Substitutions in a minibinder against a DUF7344 domain-containing protein

The target is a DUF7344 domain-containing protein from Halobacteriales.

Target sequence: MVESNTRSPQDHPADSTRAPGDEVFSVLADRQRRQILRYLHGSDPPEGIESIADAIEDRHDAPPRRELRIALHHKHLPKLDAAGLVEYAAGDSRVVDADGIESVESHLDTAEDLGGF

Starting minibinder sequence: MRKVILKYKEETIDLYAKSIERRIYKGKPRLEIEAFFESGYPADAYVYLKDGKPVLSYVDGAEQEDPIKEIIIN

The two are predicted to dock like this:
Amino acid sequence: MVESNTRSPQDHPADSTRAPGDEVFSVLADRQRRQILRYLHGSDPPEGIESIADAIEDRHDAPPRRELRIALHHKHLPKLDAAGLVEYAAGDSRVVDADGIESVESHLDTAEDLGGF
Amino acid sequence: MRKVILKYKEETIDLYAKSIERRIYKGKPRLEIEAFFESGYPADAYVYLKDGKPVLSYVDGAEQEDPIKEIIIN
Repeated sequence: MVESNTRSPQDHPADSTRAPGDEVFSVLADRQRRQILRYLHGSDPPEGIESIADAIEDRHDAPPRRELRIALHHKHLPKLDAAGLVEYAAGDSRVVDADGIESVESHLDTAEDLGGF
Repeated sequence: MRKVILKYKEETIDLYAKSIERRIYKGKPRLEIEAFFESGYPADAYVYLKDGKPVLSYVDGAEQEDPIKEIIIN
């Protein structure tokens, strides 16, 4: 059977909020995003962007606080939201739901995260 | 590297672009920007046209809530 392109590319990414695969893997490859997810998994939303920044800014891989805040608001939290792992209310700068993290909980512990294996 | 200045509704962000490539993606033009914040932290991004206006996304194919008001490439 030919797997031809019978379905047009979608202009509206409306239905893929919980799809695993390459997008979720790409999101989890970044150490900062894994740190954010671990923090949010152990917290109770709603969580403001400043609380998230407080939790991760003292890690030696973190950028300076101003850049961290910019990266959280414009890059990391939108990427986590697009992957369905959190619900980020950008207008309020708050994560309002993080139940989606349960779907990737087993992937938050890489060899890097397990203390130098 | 070229300095790229992004002006959002309430803030201005300085990026330092290693490359800026104009590509056709799914039949539509976009800029693909490989860039870094001042500290060297990665800031790769895409600029799309939506209703004739540029919008920026750090996530391929996702829409931003706060579109770019202005982008300046020096």

All structures and binding outcomes described here come from computational prediction, and none has been measured.

1. The first design introduces T12L in the binder's second strand and Y58Q in a loop. The starting binder, which serves as the reference, cannot be placed reliably on the target, so Thr12 and Tyr58 have no assignable partners. Predicted binding is weaker. The variant's position is also uncertain, leaving no contacts to explain the difference, and neither substitution is kept.

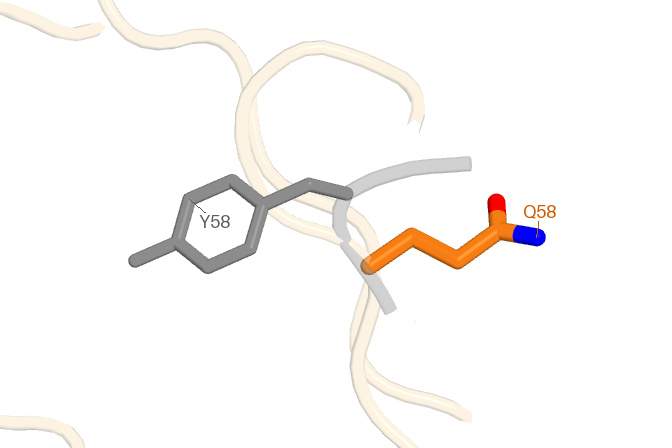
Y58Q, with the old binder laid onto the new pose and no target residue near enough to draw; close-ups show old side chains in gray, new ones in orange and target residues in blue. In every panel, a dashed line is a polar contact in that particular model; the text follows the consensus of the predictions, so the two can differ.

2. E38P and Q64P replace two binder loop residues, again without assignable partners. The pair is predicted to improve binding and becomes part of the reference. A defined complex emerges, although binder Pro38 only grazes target Glu67 and binder Pro64 makes no consistent contact. Proline restricts the backbone, so the benefit may come from stiffer loops, but the two contributions cannot be separated.

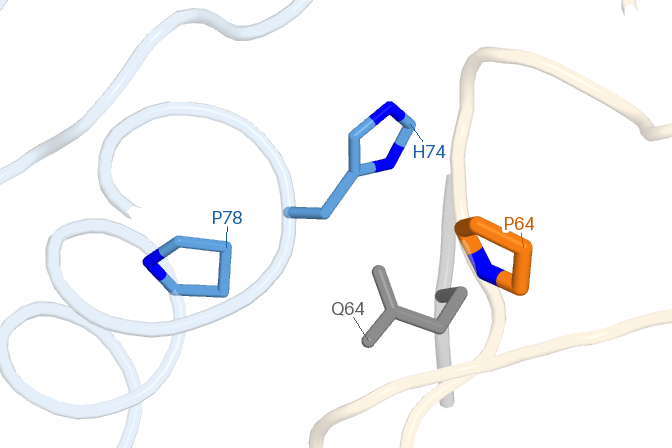
Q64P, shown with target His74 and Pro78.

3. F37M and Y41A alter two aromatic loop residues. Binder Phe37 rests against target Glu67 and Ile70, while binder Tyr41 hydrogen-bonds to target Gln32 and His76 and lies against Gln32, Pro63 and Ala71. Predicted affinity decreases sharply, and the binding mode becomes uncertain. Flexible methionine and small alanine probably cannot replace the rings' broad surfaces or the tyrosine's hydrogen bonds.

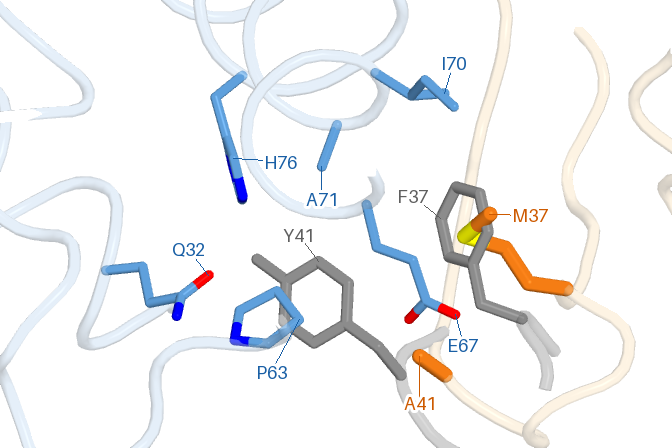
Y41A and F37M, with target Gln32, Pro63, Glu67, Ile70, Ala71 and His76.

4. P38S is combined with D66N. In the reference, binder Pro38 brushes target Glu67, and binder Asp66 lightly contacts target His73 and His74. This design is a much poorer predicted binder, with no dependable placement. Such marginal contacts explain little, although the loss of loop rigidity or of the negative charge could matter.

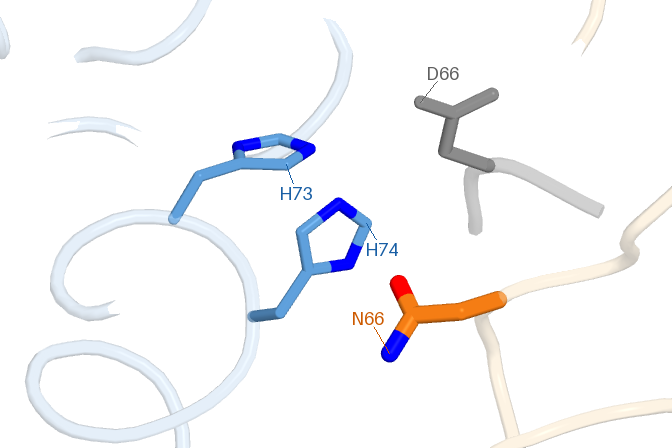
D66N laid onto the earlier design's pose, with target His73 and His74.

5. F37N and Y41R put polar side chains in place of binder Phe37, which covers target Glu67 and Ile70, and binder Tyr41, which engages target Gln32, Pro63, Ala71 and His76. The change is predicted to be strongly deleterious, and no clear complex forms. Together with design 3, this suggests that at least one ring is needed, since even a large side chain able to donate hydrogen bonds at position 41 does not compensate.

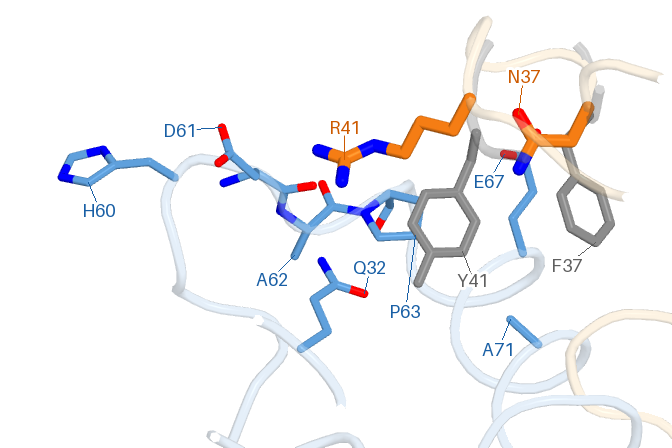
Y41R and F37N laid onto the earlier design's pose, with target residues including Gln32, Pro63, Glu67 and Ala71.

6. Y8R and S39K add two positive charges. Binder Tyr8 leans on target His74, and binder Ser39 sits against target Pro64 while hydrogen-bonding to target Glu67 through both backbone and side chain. Predicted binding is far weaker, and the binder's location is unresolved. Lysine may be too long for the serine's close-range bonding, though removal of the Tyr8 ring could also be responsible.

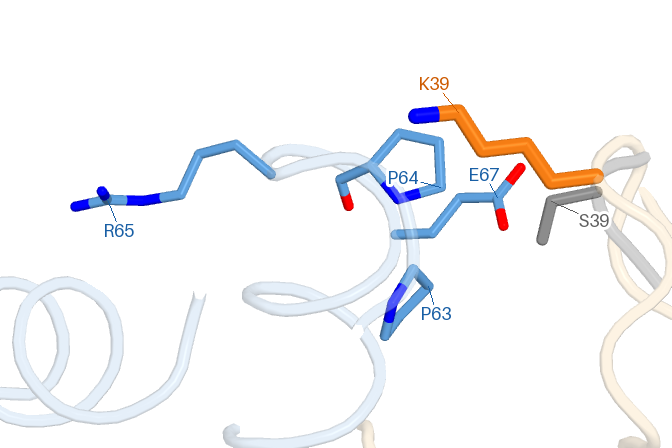
S39K laid onto the earlier design's pose, with target Pro63, Pro64, Arg65 and Glu67.

7. S39R and E65S replace binder Ser39, the partner of target Pro64 and Glu67, and binder Glu65, which touches target Ala90. The substitutions are predicted to impair binding severely, leaving no reliable arrangement. Arginine could in principle pair with target Glu67, but this site appears to suit a small hydroxyl better than a long cation. A contribution from E65S is not excluded.

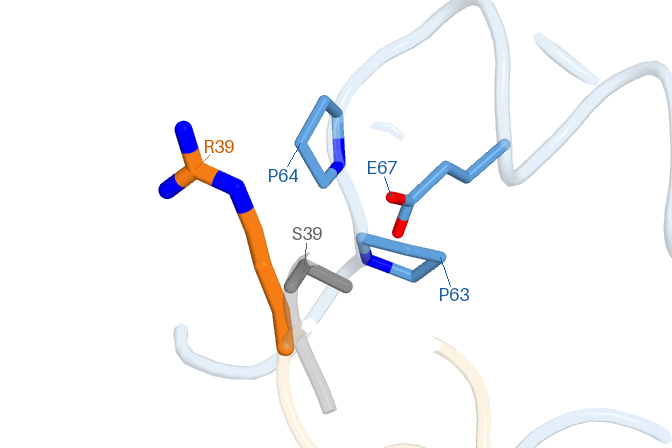
S39R, with target Pro63, Pro64 and Glu67.

8. T12N and Y58N introduce two asparagines. Binder Thr12 makes a backbone hydrogen bond to target Arg66, and binder Tyr58 lies against target His74 and Lys75. The pair is predicted to be neutral and is not carried forward. Both asparagines preserve these contacts, while binder Leu56 gains contact with target His74, and binder Pro64 with target His73 and Pro78. A backbone bond needs no particular side chain, which may explain the tolerance at position 12.

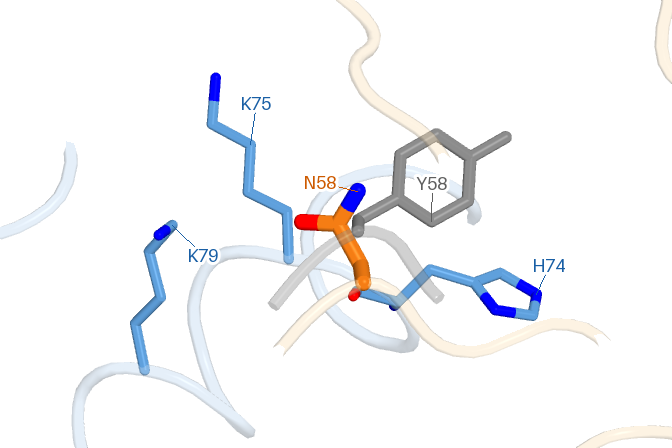
Y58N, with target His74, Lys75 and Lys79.

9. The substitutions here are E11D and P38K. Binder Glu11 forms salt bridges with target Arg66 and Arg69, whereas binder Pro38 only skims target Glu67. Predicted affinity decreases, and the complex is no longer well defined. Aspartate retains the negative charge, and design 4 also fares worse without Pro38, so loss of the proline is a plausible but unproven cause.

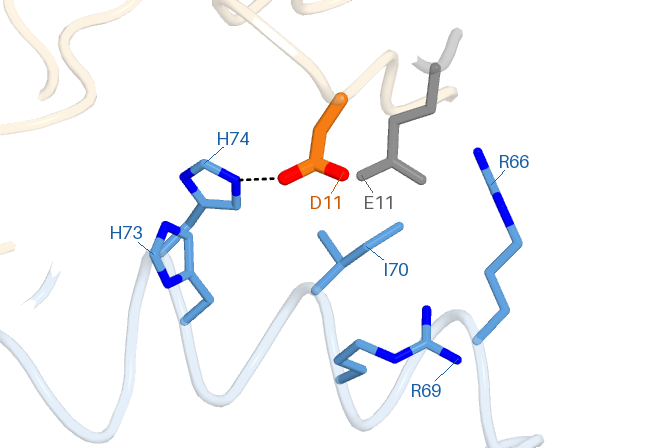
E11D, with target Arg66, Arg69, Ile70, His73 and His74.

10. A43F, in a loop, and A45R, in the fourth strand, enlarge two binder alanines that have no consistent target contact. Predicted binding is much stronger, and this design becomes the reference. Binder Phe43 settles against target Ile70, Ala71, His74 and Lys75, and binder Arg45 hydrogen-bonds to the backbone of target His74. The ring probably buries unused helix surface while the arginine adds a polar anchor, though neither is tested alone. As the binder shifts, its Glu11 gains a hydrogen bond to target His74 but loses the bridge to Arg66. Binder Tyr41 reaches target Glu67, while binder Tyr58 and Val59 leave target Lys75 and Pro78, respectively.

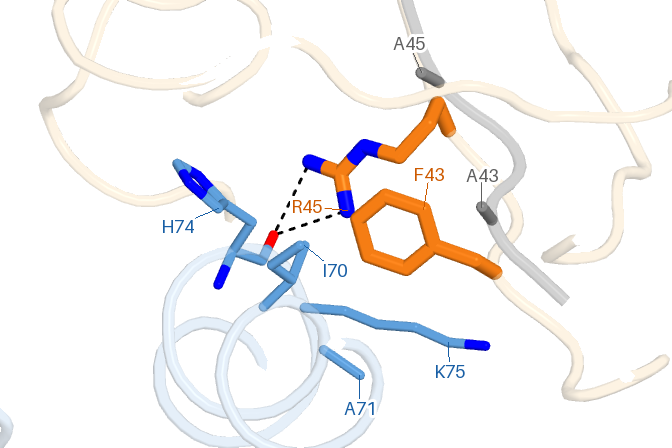
A43F and A45R, with target Ile70, Ala71, His74 and Lys75.

11. E11D is now paired with E63T. Binder Glu11 has a salt bridge with target Arg69 and a hydrogen bond to target His74, while binder Glu63 has no regular partner. The result is a better predicted binder and the new reference. Asp11 keeps both interactions, and Thr63 nestles against target Pro78 and Ala90. The binder moves again, gaining a salt bridge from its Asp60 to target Lys79, while its Tyr41 loses contact with target Glu67 and Ala71. Compact threonine plausibly suits the nonpolar proline and alanine better than glutamate does, but its effect is not isolated.

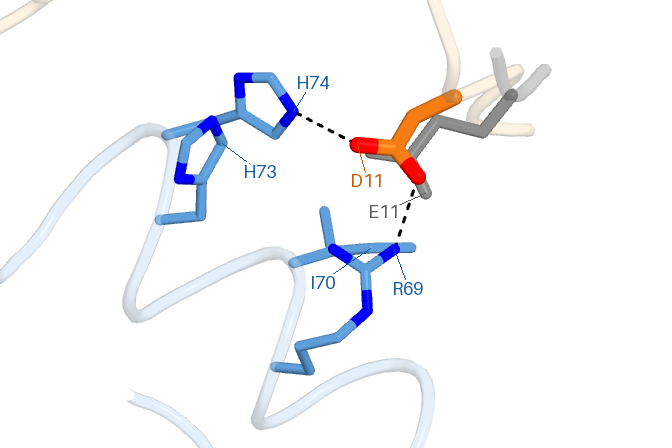
E11D, with target Arg69, Ile70, His73 and His74.

12. Y41N and F43E exchange two rings for polar groups. Binder Tyr41 hydrogen-bonds to target Gln32 and His76 and contacts Gln32 and Pro63; binder Phe43 covers target Ala71, His74 and Lys75. Predicted affinity decreases markedly. In a shifted complex, Asn41 hydrogen-bonds to target Glu67, and Glu43 lies along target Lys75 and forms a salt bridge with it. Binder Asp11 and Ile13 come to rest against target His74, but binder Arg45 loses its bond to that residue, and binder Ser39 leaves target Pro64. The new polar pairs apparently cannot make up for the lost aromatic contacts.

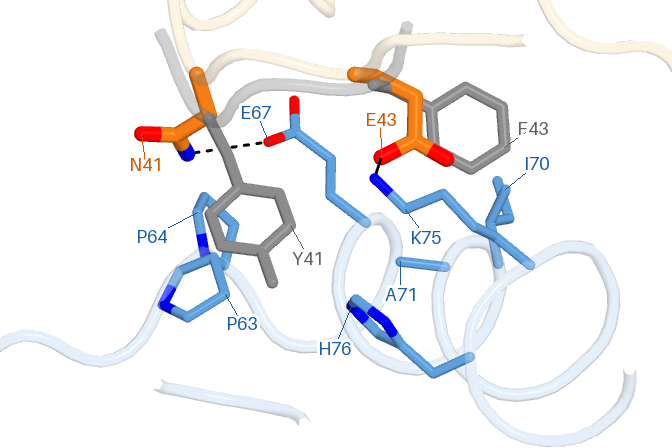
Y41N and F43E, with target residues including Pro63, Glu67, Ala71, Lys75 and His76.

13. P38S returns alongside D66Y. Binder Pro38 still makes only glancing contact with target Glu67, while binder Asp66 now hydrogen-bonds to target His73. The combination is predicted to be highly deleterious, and the binder cannot be positioned with confidence. As in design 4, either a looser loop or the missing carboxylate could be the cause.

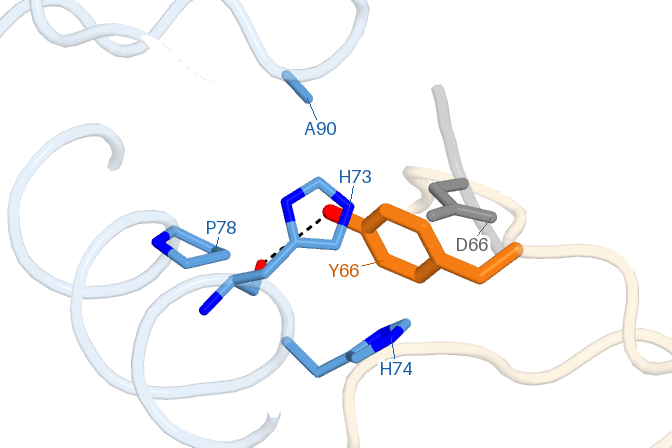
D66Y, with target His73, His74, Pro78 and Ala90.

14. Y8F accompanies D66Y, removing the hydroxyl from binder Tyr8, which rests against target His74, and replacing binder Asp66, the partner of target His73. Predicted binding is far weaker. Phe8 keeps its contact, and Tyr66 hydrogen-bonds to the target's His73 backbone and touches His73, His74 and Ala90. The binder shifts, bringing its Pro64 against target Pro78 and Ala90. However, binder Asp11 loses its bond to target His74, Asp60 its bridge to target Lys79, and Thr63 its contact with target Ala90. The bulky tyrosine may gain its contacts by displacing more valuable ones.

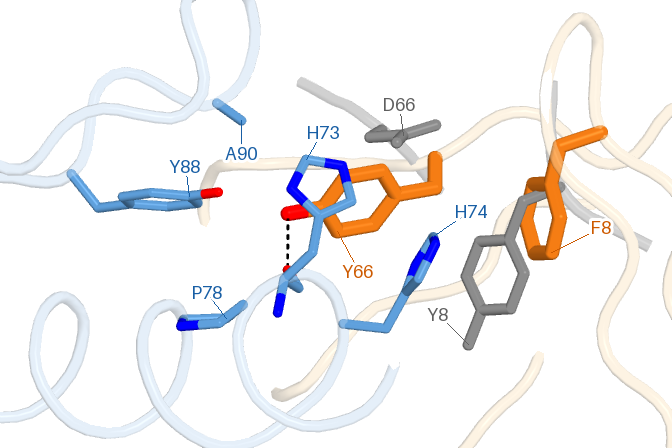
D66Y and Y8F, with target His73, His74, Pro78, Tyr88 and Ala90.

15. G61P is combined with D66Y. Binder Gly61 lightly touches target His74, Lys75, Pro78 and Lys79, and binder Asp66 bonds to target His73. This design is a much poorer predicted binder, without a settled orientation. Proline may distort the loop, but every replacement of Asp66 accompanies a large predicted loss, which suggests that the small acidic side chain matters.

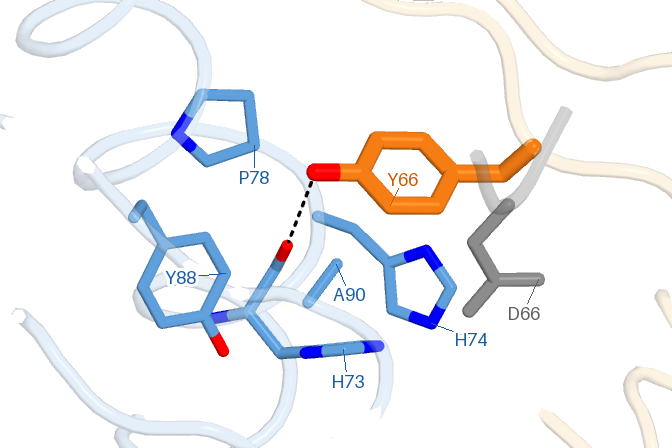
D66Y, with target His73, His74, Pro78, Tyr88 and Ala90.

16. S39I and P42K replace binder Ser39, which contacts target Pro64 and bonds twice to target Glu67, and binder Pro42, which grazes target Lys75. The pair is predicted to impair binding greatly, and no trustworthy complex results. Like lysine and arginine, isoleucine at position 39 is larger than serine and lacks its hydroxyl. Lys42 could also loosen the loop or repel target Lys75.

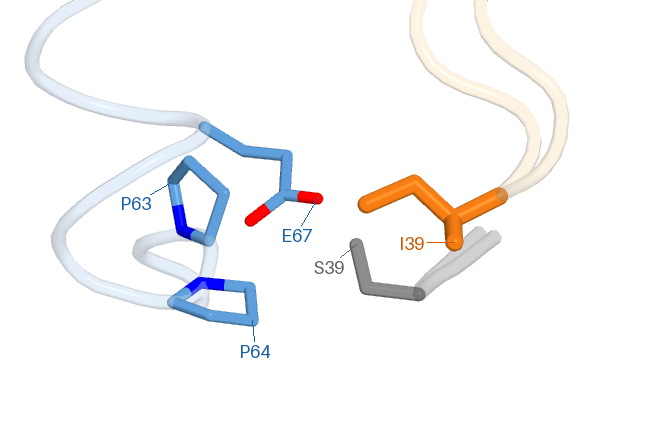
S39I, with target Pro63, Pro64 and Glu67.

Design 11 is the best overall, carrying E11D, E38P, A43F, A45R, E63T and Q64P. Its interface is modelled with confidence, and its predicted binding is far stronger than that of the starting binder.

Final sequence: MRKVILKYKEDTIDLYAKSIERRIYKGKPRLEIEAFFPSGYPFDRYVYLKDGKPVLSYVDGATPEDPIKEIIIN

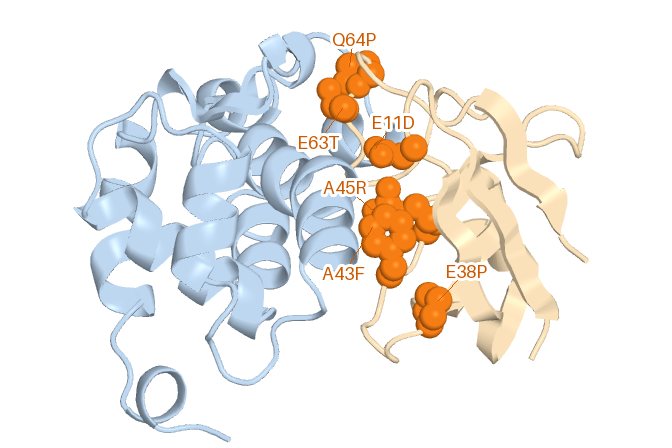
The whole final complex, with the target in pale blue, the binder in pale orange and side chains that differ from the start as orange spheres.

The predictions favor a binder that covers the target's helical surface around Ile70 and His74 with aromatic and nonpolar side chains. Binder Phe37 and Ile13 meet target Ile70, Phe43 spans target Ala71, His74 and Lys75, and Tyr8 also rests against target His74. Binder Tyr41 adds a ring that can hydrogen-bond to target Gln32 and His76.

Around these, the favored design places a small hydroxyl at binder position 39 for target Glu67, an arginine at 45 for the target's His74 backbone and a compact threonine at 63 for target Pro78 and Ala90. Acidic residues at binder positions 11, 60 and 66 meet target Arg69, Lys79 and His73, respectively, and the backbone at binder position 12 bonds to target Arg66. Prolines at binder positions 38 and 64 may help by holding the loops in shape.

The predictions disfavor removing the rings at binder positions 37, 41 and 43, enlarging Ser39, or replacing Pro38 or Asp66, even where the replacement makes new contacts. Because all substitutions are made in pairs, these preferences remain inferences at any single position.